# A nanobody against bacterial endonuclease V

The starting nanobody lay across a helix and a neighbouring strand of its target, the bacterial DNA repair enzyme endonuclease V. Nothing was measured in the laboratory: every structure was predicted, and every effect was judged by computation.

Target sequence: MLVALDVDYRVQGASAAGVVFRHWTDAAPARTCGAWVAQVEPYEPGAFFRRELPCLLAVLAEVQAPLRTVIVDGYVWLGEGEPGLGAHLHRALGGQVPVVGVAKKPFRAAPAVPVVRGGSQQPLFVTAIGTDTQAAAAQVAAMHGPHRLPTLLKLADRACRDAPTP

Starting nanobody: EVQLQASGGGLVQAGGSLRLSCAASGSISRIRSMAWYRQSPGKERELVAKSILKWTDYADSVKGRFTISNDAAKNTVDLQMNSLKPEDTAVYYCNANARLSGDPSFFGYDVWGQGTQVTVSS

Predicted starting complex, target first:
């Protein structure tokens, strides 16, 4: 199984969602899951992952399926050897599950592979740990959908945003 | 209904040890995370230790002295507190995020235990 994760921050806490699917090119999820995190860490410049990592782990505890890839909205690497959100997540999962980061905005020296899709000239930026980054970028390029954002990545964003605050 | 039962608090001299235990009960299909918080008089509640899946995190002030562990079979989380200091004196609260049996909600359920007092004398 693969899972695409995203988080929506609100005044009362954070809504995290996971879209679980079987193949990179799937048009529909096998299922979706969510987690509410009431005690969100304050935003810390230079330590962006500290707020989001617990949220991602909370929804990953719902997945309960063998995962061969986790996809996050952001960077695995912020620079050569500089860990970002995805690298911290990979370590938190015991280093056994590949993590692919798909970011919508460029980040200075991040070792990202650009992916142009859906007729858009604004690339997605792919980084990875536990798998080859070029191979991961090819898979992101092949994901379902006619737009810049793949169908299932857009679904993860909508799932976390649309769920009502508990 | 999910209930958290915290136990193991008490009075101990500086340098001593205590083990707190938190047991979850009720119509639980799954526990997703467990944590310990503490609150001293006049201060805000602070995270002490958290466990999600195999990931653990600790407040800087307790790293190397406190250890969180869980037992999924018993639905318990323990906090082993070693080398206790007077500044560790607080009410300790356990917290869990859980899925209830038959719960259709997207998010599941967040619950707090009642506090247990830990007092460390000099």
């Amino acid at each position: 199984m693969l899972v695409a994760l995203d988080v929506d921050y609100r005044v009362q806490g954070a809504s995290a969602a996971g879209v679980v699917f079987r193949h990179w090119t799937d048009a529909a999820p096998a299922r979706t899951c969510g987690a509410w995190v009431a005690q969100v860490e304050p935003y810390e410049p230079g330590a962006f992952f500290r707020r989001e990592l617990p949220c991602l782990l909370a929804v990953l505890a719902e997945v309960q399926a063998p995962l061969r890839t986790v996809i996050v909205d952001g960077y695995v690497w912020l620079g050569e050897g500089e860990p970002g959100l995805g690298a911290h997540l990979h370590r938190a999962l015991g280093g056994q599950v590949p993590v692919v980061g798909v970011a919508k905005k460029p980040f200075r020296a991040a070792p990202a592979v650009p992916v142009v899709r859906g007729g858009s000239q604004q690339p997605l930026f792919v980084t990875a740990i536990g798998t080859d980054t070029q191979a991961a970028a090819a898979q992101v390029a092949a994901m379902h959908g006619p737009h810049r954002l793949p169908t299932l990545l857009k679904l993860a964003d909508r799932a976390c945003r649309d769920a009502p605050t508990p | 209904e999910v209930q958290l039962q915290a136990s193991g608090g008490g009075l101990v001299q500086a340098g001593g040890s205590l083990r707190l235990s938190c047991a979850a009960s009720g119509s639980i299909s799954r526990i997703r995370s467990m944590a310990w918080y503490r609150q001293s008089p006049g201060k805000e509640r602070e995270l002490v230790a958290k466990s999600i899946l195999k990931w653990t995190d600790y407040a800087d002030s307790v790293k190397g002295r406190f250890t969180i562990s869980n037992d999924a079979a018993k639905n318990t989380v323990d906090l082993q507190m070693n080398s206790l200091k007077p500044e560790d004196t607080a009410v300790y609260y356990c917290n869990a995020n859980a899925r209830l049996s038959g719960d259709p909600s997207f998010f599941g359920y967040d619950v707090w235990g009642q506090g247990t007092q830990v007092t460390v004398s000099s």

Residues are numbered sequentially along each chain, without an antibody numbering scheme. The binder's CDR2 set Ile52, Leu53 and Trp55 against a helical, nonpolar patch that included target Pro54, Leu57, Leu60 and Ala61. From CDR3, Phe106 and Phe107 covered the target strand from Cys33 to Trp36. Binder Arg30, Arg32 and Arg99 formed salt bridges with target Glu62, while framework Tyr37 and Trp112 rested on target Gln39.

## Asn97Arg

Asn97Arg in CDR3, compared with the starting design, produced tighter predicted binding. Both side chains only grazed target Trp36, so the local contacts did not explain the gain. Elsewhere, binder Ile52 reached target Ala58, the backbone of binder Leu47 hydrogen-bonded to Gln39, and Arg32 met Gln64, while Arg30 let go of Glu62 and Gln64. This mutant became the baseline, the best design so far and the parent of the next.

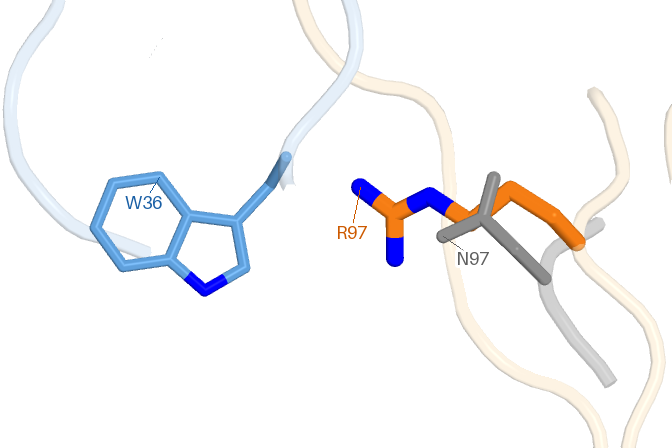
Asn97Arg beside target Trp36, with the old side chain in gray, the new one in orange and the target in blue. Dashes in these pictures mark polar contacts in a single prediction; only those that persist from model to model count as bonds in the text.

## Arg32Asn and Arg97His

With Arg32Asn and Arg97His together, predicted affinity improved over the baseline. In CDR1, Asn32 stayed against target Ala61 and exchanged the salt bridge to Glu62 for a hydrogen bond. His97 lightly touched target Ala35, Trp36 and Glu62. Binder Arg30 recovered its contacts with Glu62 and Gln64, Phe106 reached target Thr32, and binder Asp57 no longer sat near the like charge of target Glu41, although the recent Leu47 and Ile52 gains were lost.

A small neutral amide may have eased crowding among the arginines around Glu62, but this mutant could not separate the two mutations. Both were carried forward.

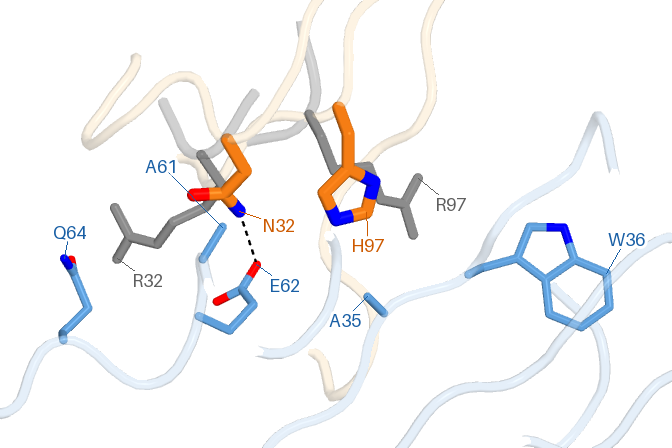
Arg32Asn and Arg97His with target Ala35, Trp36, Ala61, Glu62 and Gln64.

## Ala98Val

The Ala98Val mutant was predicted to bind far more loosely than the baseline. Ala98, in CDR3, had made no lasting contact with the target, and the mutant could not be placed reliably, so the contacts offered no explanation. Alanine was kept.

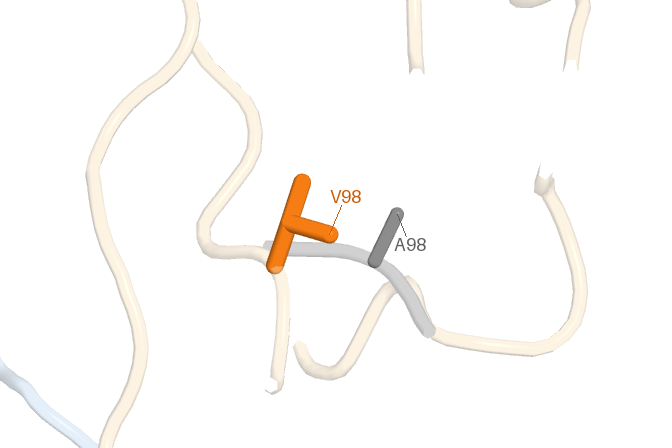
Ala98Val laid onto the earlier design's pose, with no target residue near enough to draw.

## Leu53Tyr and Asp110Trp

Leu53Tyr in CDR2 and Asp110Trp in CDR3 produced much weaker predicted binding than the baseline. Binder Leu53 had nestled against target Leu60 and Ala61, whereas Asp110 had only brushed Ala38. No dependable pose emerged for the mutant. Either aromatic ring might have been hard to accommodate, and neither was adopted.

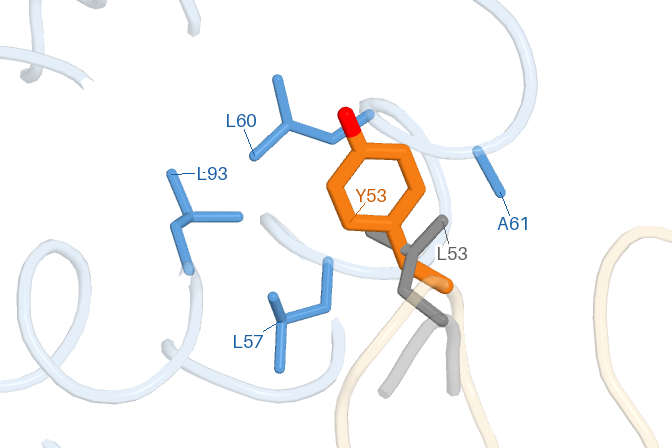
Leu53Tyr with target Leu57, Leu60, Ala61 and Leu93.

## Leu53Phe

With Leu53Phe alone, predicted affinity fell far below the baseline. The leucine's fit against target Leu60 and Ala61 gave way to an uncertain binding arrangement. Because phenylalanine is also hydrophobic, the loss suggested that this helical surface selected for size and shape, favoring a branched aliphatic group over a broad ring. Leucine stayed.

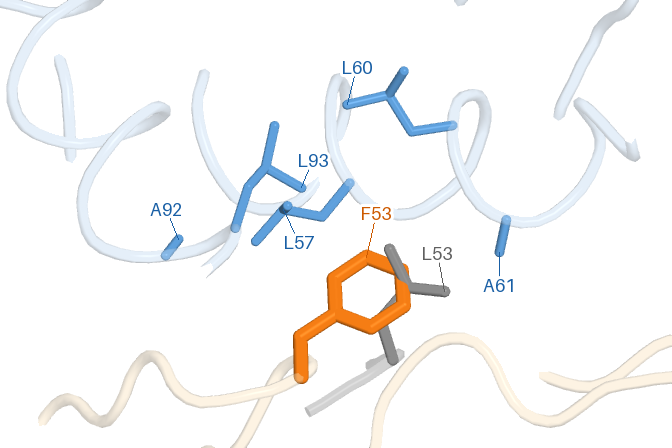
Leu53Phe with target Leu57, Leu60, Ala61, Ala92 and Leu93.

## Thr56Lys and Tyr109Arg

The mutant carrying Thr56Lys in CDR2 and Tyr109Arg in CDR3 was predicted to bind more tightly than the baseline. Neither position held a steady contact with the target before or after. Added positive charge or altered loop preferences might have helped indirectly, but the contacts established neither idea. The pair entered the baseline together.

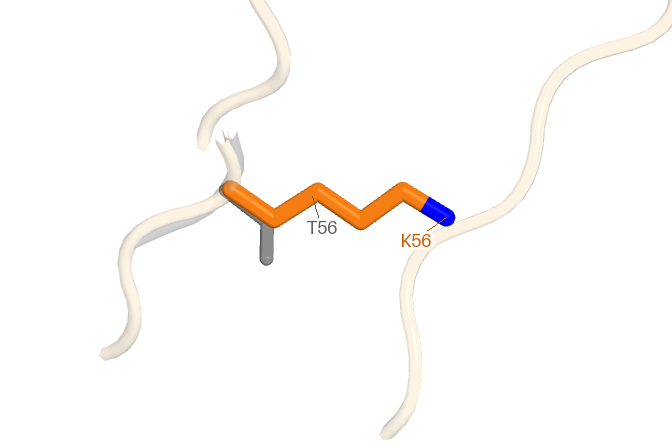
Thr56Lys, with no target residue close enough to show.

## Leu53Tyr and Gly108Asn

Leu53Tyr with Gly108Asn, compared with the baseline, gave far looser modelled binding. Tyr53 lay against target Leu93 in place of Leu60 and Ala61. In CDR3, where Gly108 had skimmed target Glu62, Asn108 hydrogen-bonded to the backbone of Trp36, and binder Asp110 settled against Ala38.

The new contacts apparently did not repay the loss of leucine's fit or glycine's flexibility. Neither mutation was kept.

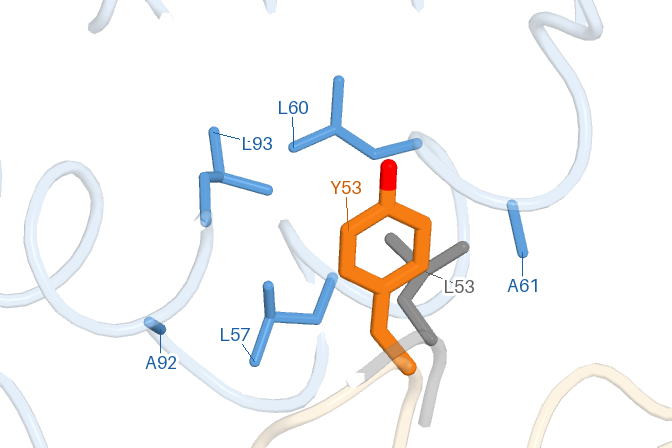
Leu53Tyr among target Leu57, Leu60, Ala61, Ala92 and Leu93.

## Phe106Pro

With Phe106Pro, predicted affinity diminished sharply versus the baseline. The phenyl ring had spanned target Thr32, Cys33, Gly34 and Ala163, but proline scarcely reached Gly34. Binder Phe107 also lost target Ser15, and a new salt bridge from binder Asp57 to target Arg50 did not compensate. A glycine in a strand leaves a flat opening where a ring can lie, and proline probably could not fill it. Phe106 was retained.

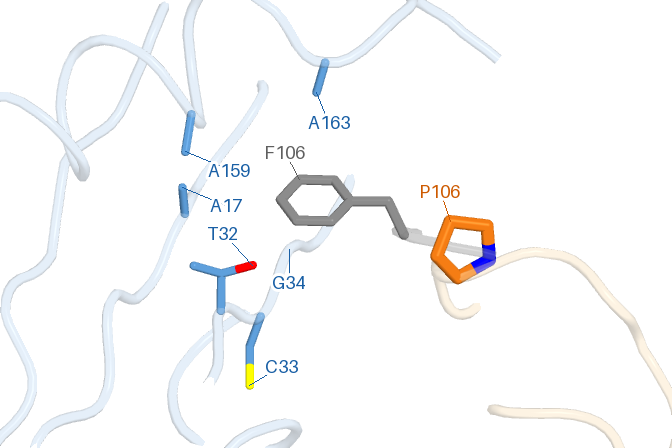
Phe106Pro with target Ala17, Thr32, Cys33, Gly34, Ala159 and Ala163.

## Ser101Ala

The Ser101Ala mutant was predicted to bind about as well as the baseline. Neither residue at this CDR3 position engaged the target consistently, which suggested that the hydroxyl contributed little. The baseline kept its serine.

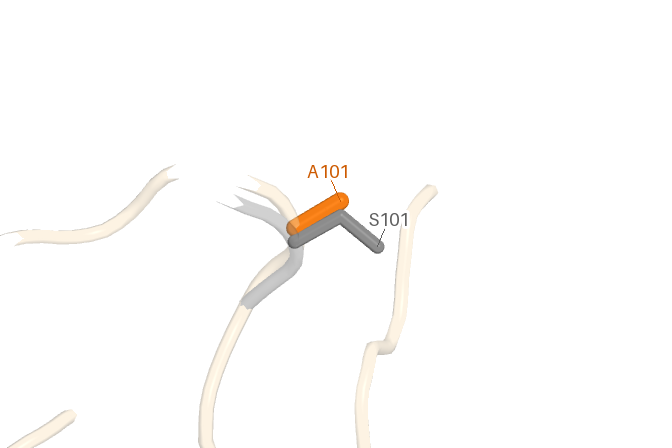
Ser101Ala, with no target residue within drawing range.

## Phe106Val

Phe106Val produced much looser computed binding than the baseline. With the ring removed from target Thr32, Cys33, Gly34 and Ala163, the binder had no convincing placement. Valine preserved nonpolar character but presumably lacked the reach and flat face of phenylalanine. The mutation was dropped.

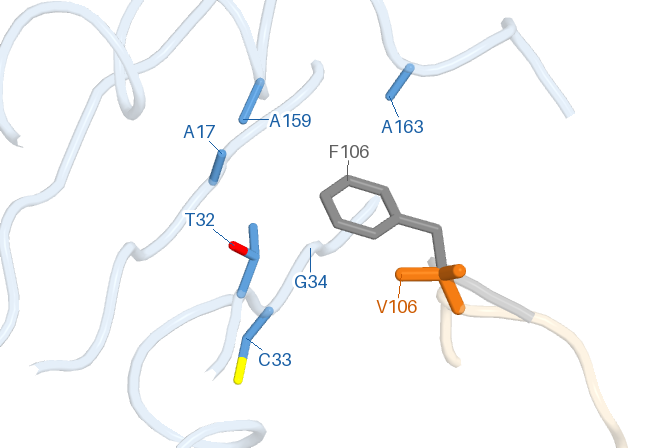
Phe106Val with target Thr32 to Gly34, along with Ala17, Ala159 and Ala163.

## Asn32Arg

With Asn32Arg, which restored the starting residue, predicted affinity dropped far below the baseline. Arginine still lay against target Ala61 and Glu62, but asparagine's hydrogen bond to Glu62 disappeared and the original salt bridge did not return. This reversal isolated the value of Asn32 in the current baseline, where it remained. With binder Arg30 and Arg99 already paired to Glu62, a short hydrogen-bond donor seemed to suit the site better than another cation.

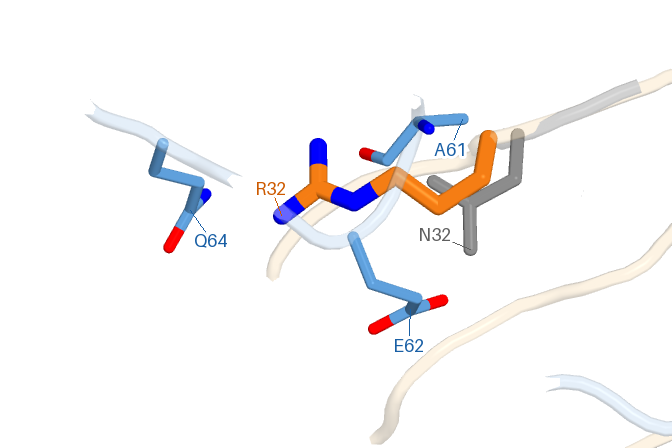
Asn32Arg beside target Ala61, Glu62 and Gln64.

## Gly108Arg

The Gly108Arg mutant was predicted to bind far more weakly than the baseline. Glycine had made only glancing contact with target Glu62, and despite the complementary charge, arginine yielded no trustworthy pose. The loop may have needed glycine's small size or backbone freedom next to its two phenylalanines. Gly108 stayed.

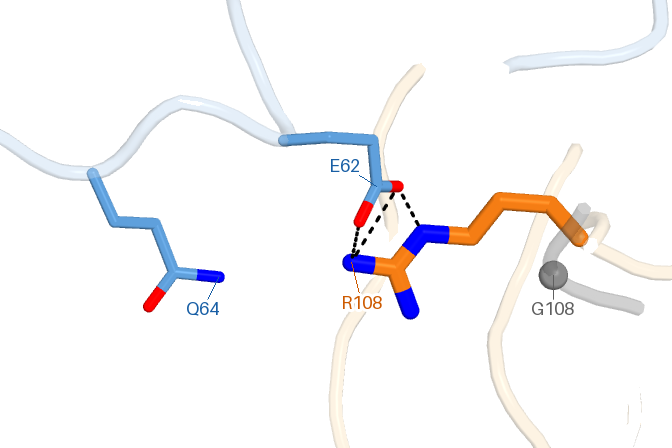
Gly108Arg near target Glu62 and Gln64.

## Phe107Pro

Phe107Pro, compared with the baseline, gave much weaker predicted binding. Phe107 had contacted target Ser15, Gly34, Ala35 and Trp36 in the strands, as well as Ala163 and Pro166 at the chain's end. Proline held none of these. Binder Phe106 also lost Thr32 and Ala163, and binder Leu53 lost Leu60, although Asp57 again paired with target Arg50. The missing ring, the constrained backbone or both appeared to unsettle the wider interface, and the mutation was rejected.

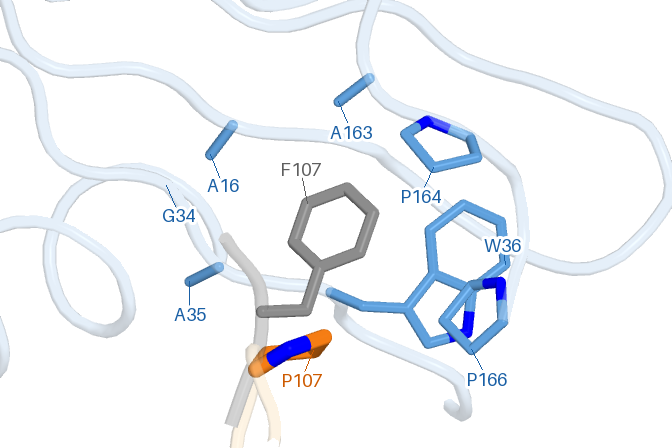
Phe107Pro with target Ala16, Gly34, Ala35, Trp36, Ala163, Pro164 and Pro166.

## Arg30Tyr and Phe106Gly

With Arg30Tyr and Phe106Gly, predicted affinity declined steeply from the baseline. One mutation removed the arginine that paired with target Glu62 and leaned on Gln64, and the other removed a ring from the target strand. The resulting pose was unreliable. Earlier mutants suggested that losing Phe106 could have sufficed, leaving the effect of Arg30Tyr unresolved. Both were discarded.

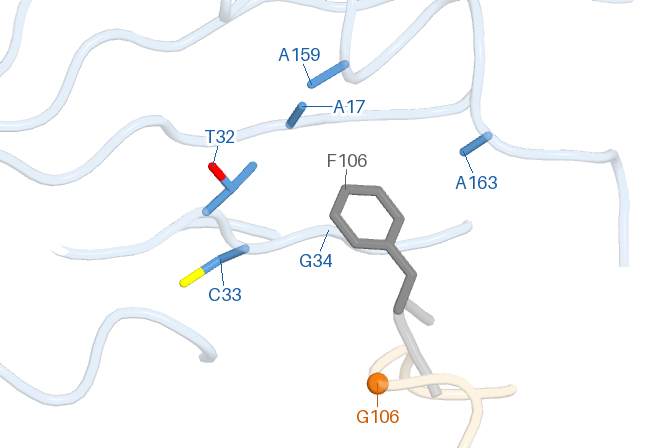
Phe106Gly laid onto the earlier design's pose, with target Ala17, Thr32, Cys33, Gly34, Ala159 and Ala163.

## Ala98Val with Lys56 and Arg109 present

Ala98Val, made on the current baseline, was predicted to tighten binding. Neither alanine nor valine made a persistent target contact. The same mutation had been strongly unfavorable before Thr56Lys and Tyr109Arg were present, so its effect appeared to depend on that background, perhaps through the shape of CDR3. The contacts did not explain the reversal. Val98 was carried forward.

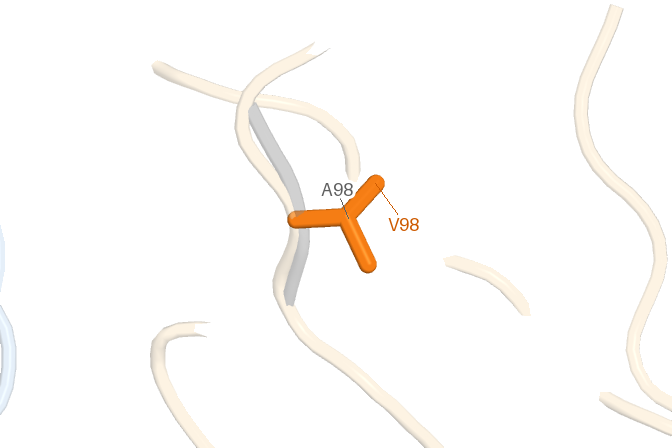
Ala98Val, with no target residue near enough to appear.

## The resulting design

The best design combined Arg32Asn, Thr56Lys, Asn97His, Ala98Val and Tyr109Arg. Its predicted binding was far better than that of the starting nanobody, and its interface was modelled with confidence, although binder Lys63 sat near the like charge of target Arg50.

Final sequence: EVQLQASGGGLVQAGGSLRLSCAASGSISRINSMAWYRQSPGKERELVAKSILKWKDYADSVKGRFTISNDAAKNTVDLQMNSLKPEDTAVYYCNAHVRLSGDPSFFGRDVWGQGTQVTVSS

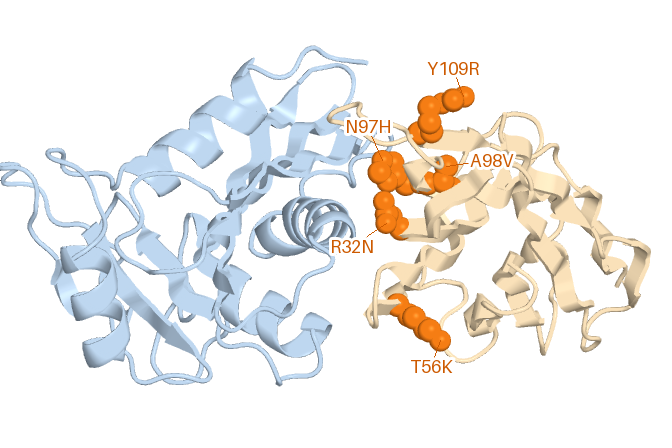
The final complex, with the target in pale blue, the binder in pale orange and the side chains that differ from the start as orange spheres.

## What the target asked of a binder

The predictions favored a binder that held three neighbouring sites. Over the target strand around Gly34, they favored the broad rings of binder Phe106 and Phe107, followed by Gly108. On the helical patch, they favored an aliphatic leucine at binder position 53, flanked by nonpolar Ile52 and Trp55. At target Glu62, they favored a neutral hydrogen bond from Asn32 beside salt bridges from Arg30 and Arg99. Binder Ile52, Trp55 and Arg99, like Tyr37 and Trp112, made contacts but were never varied.

The predictions argued against aromatic residues at binder position 53, smaller residues at 106, proline at 107, and arginine at 32 or 108. Away from direct contact, they favored Lys56 and Arg109 as a pair, and Val98 only once that pair was in place.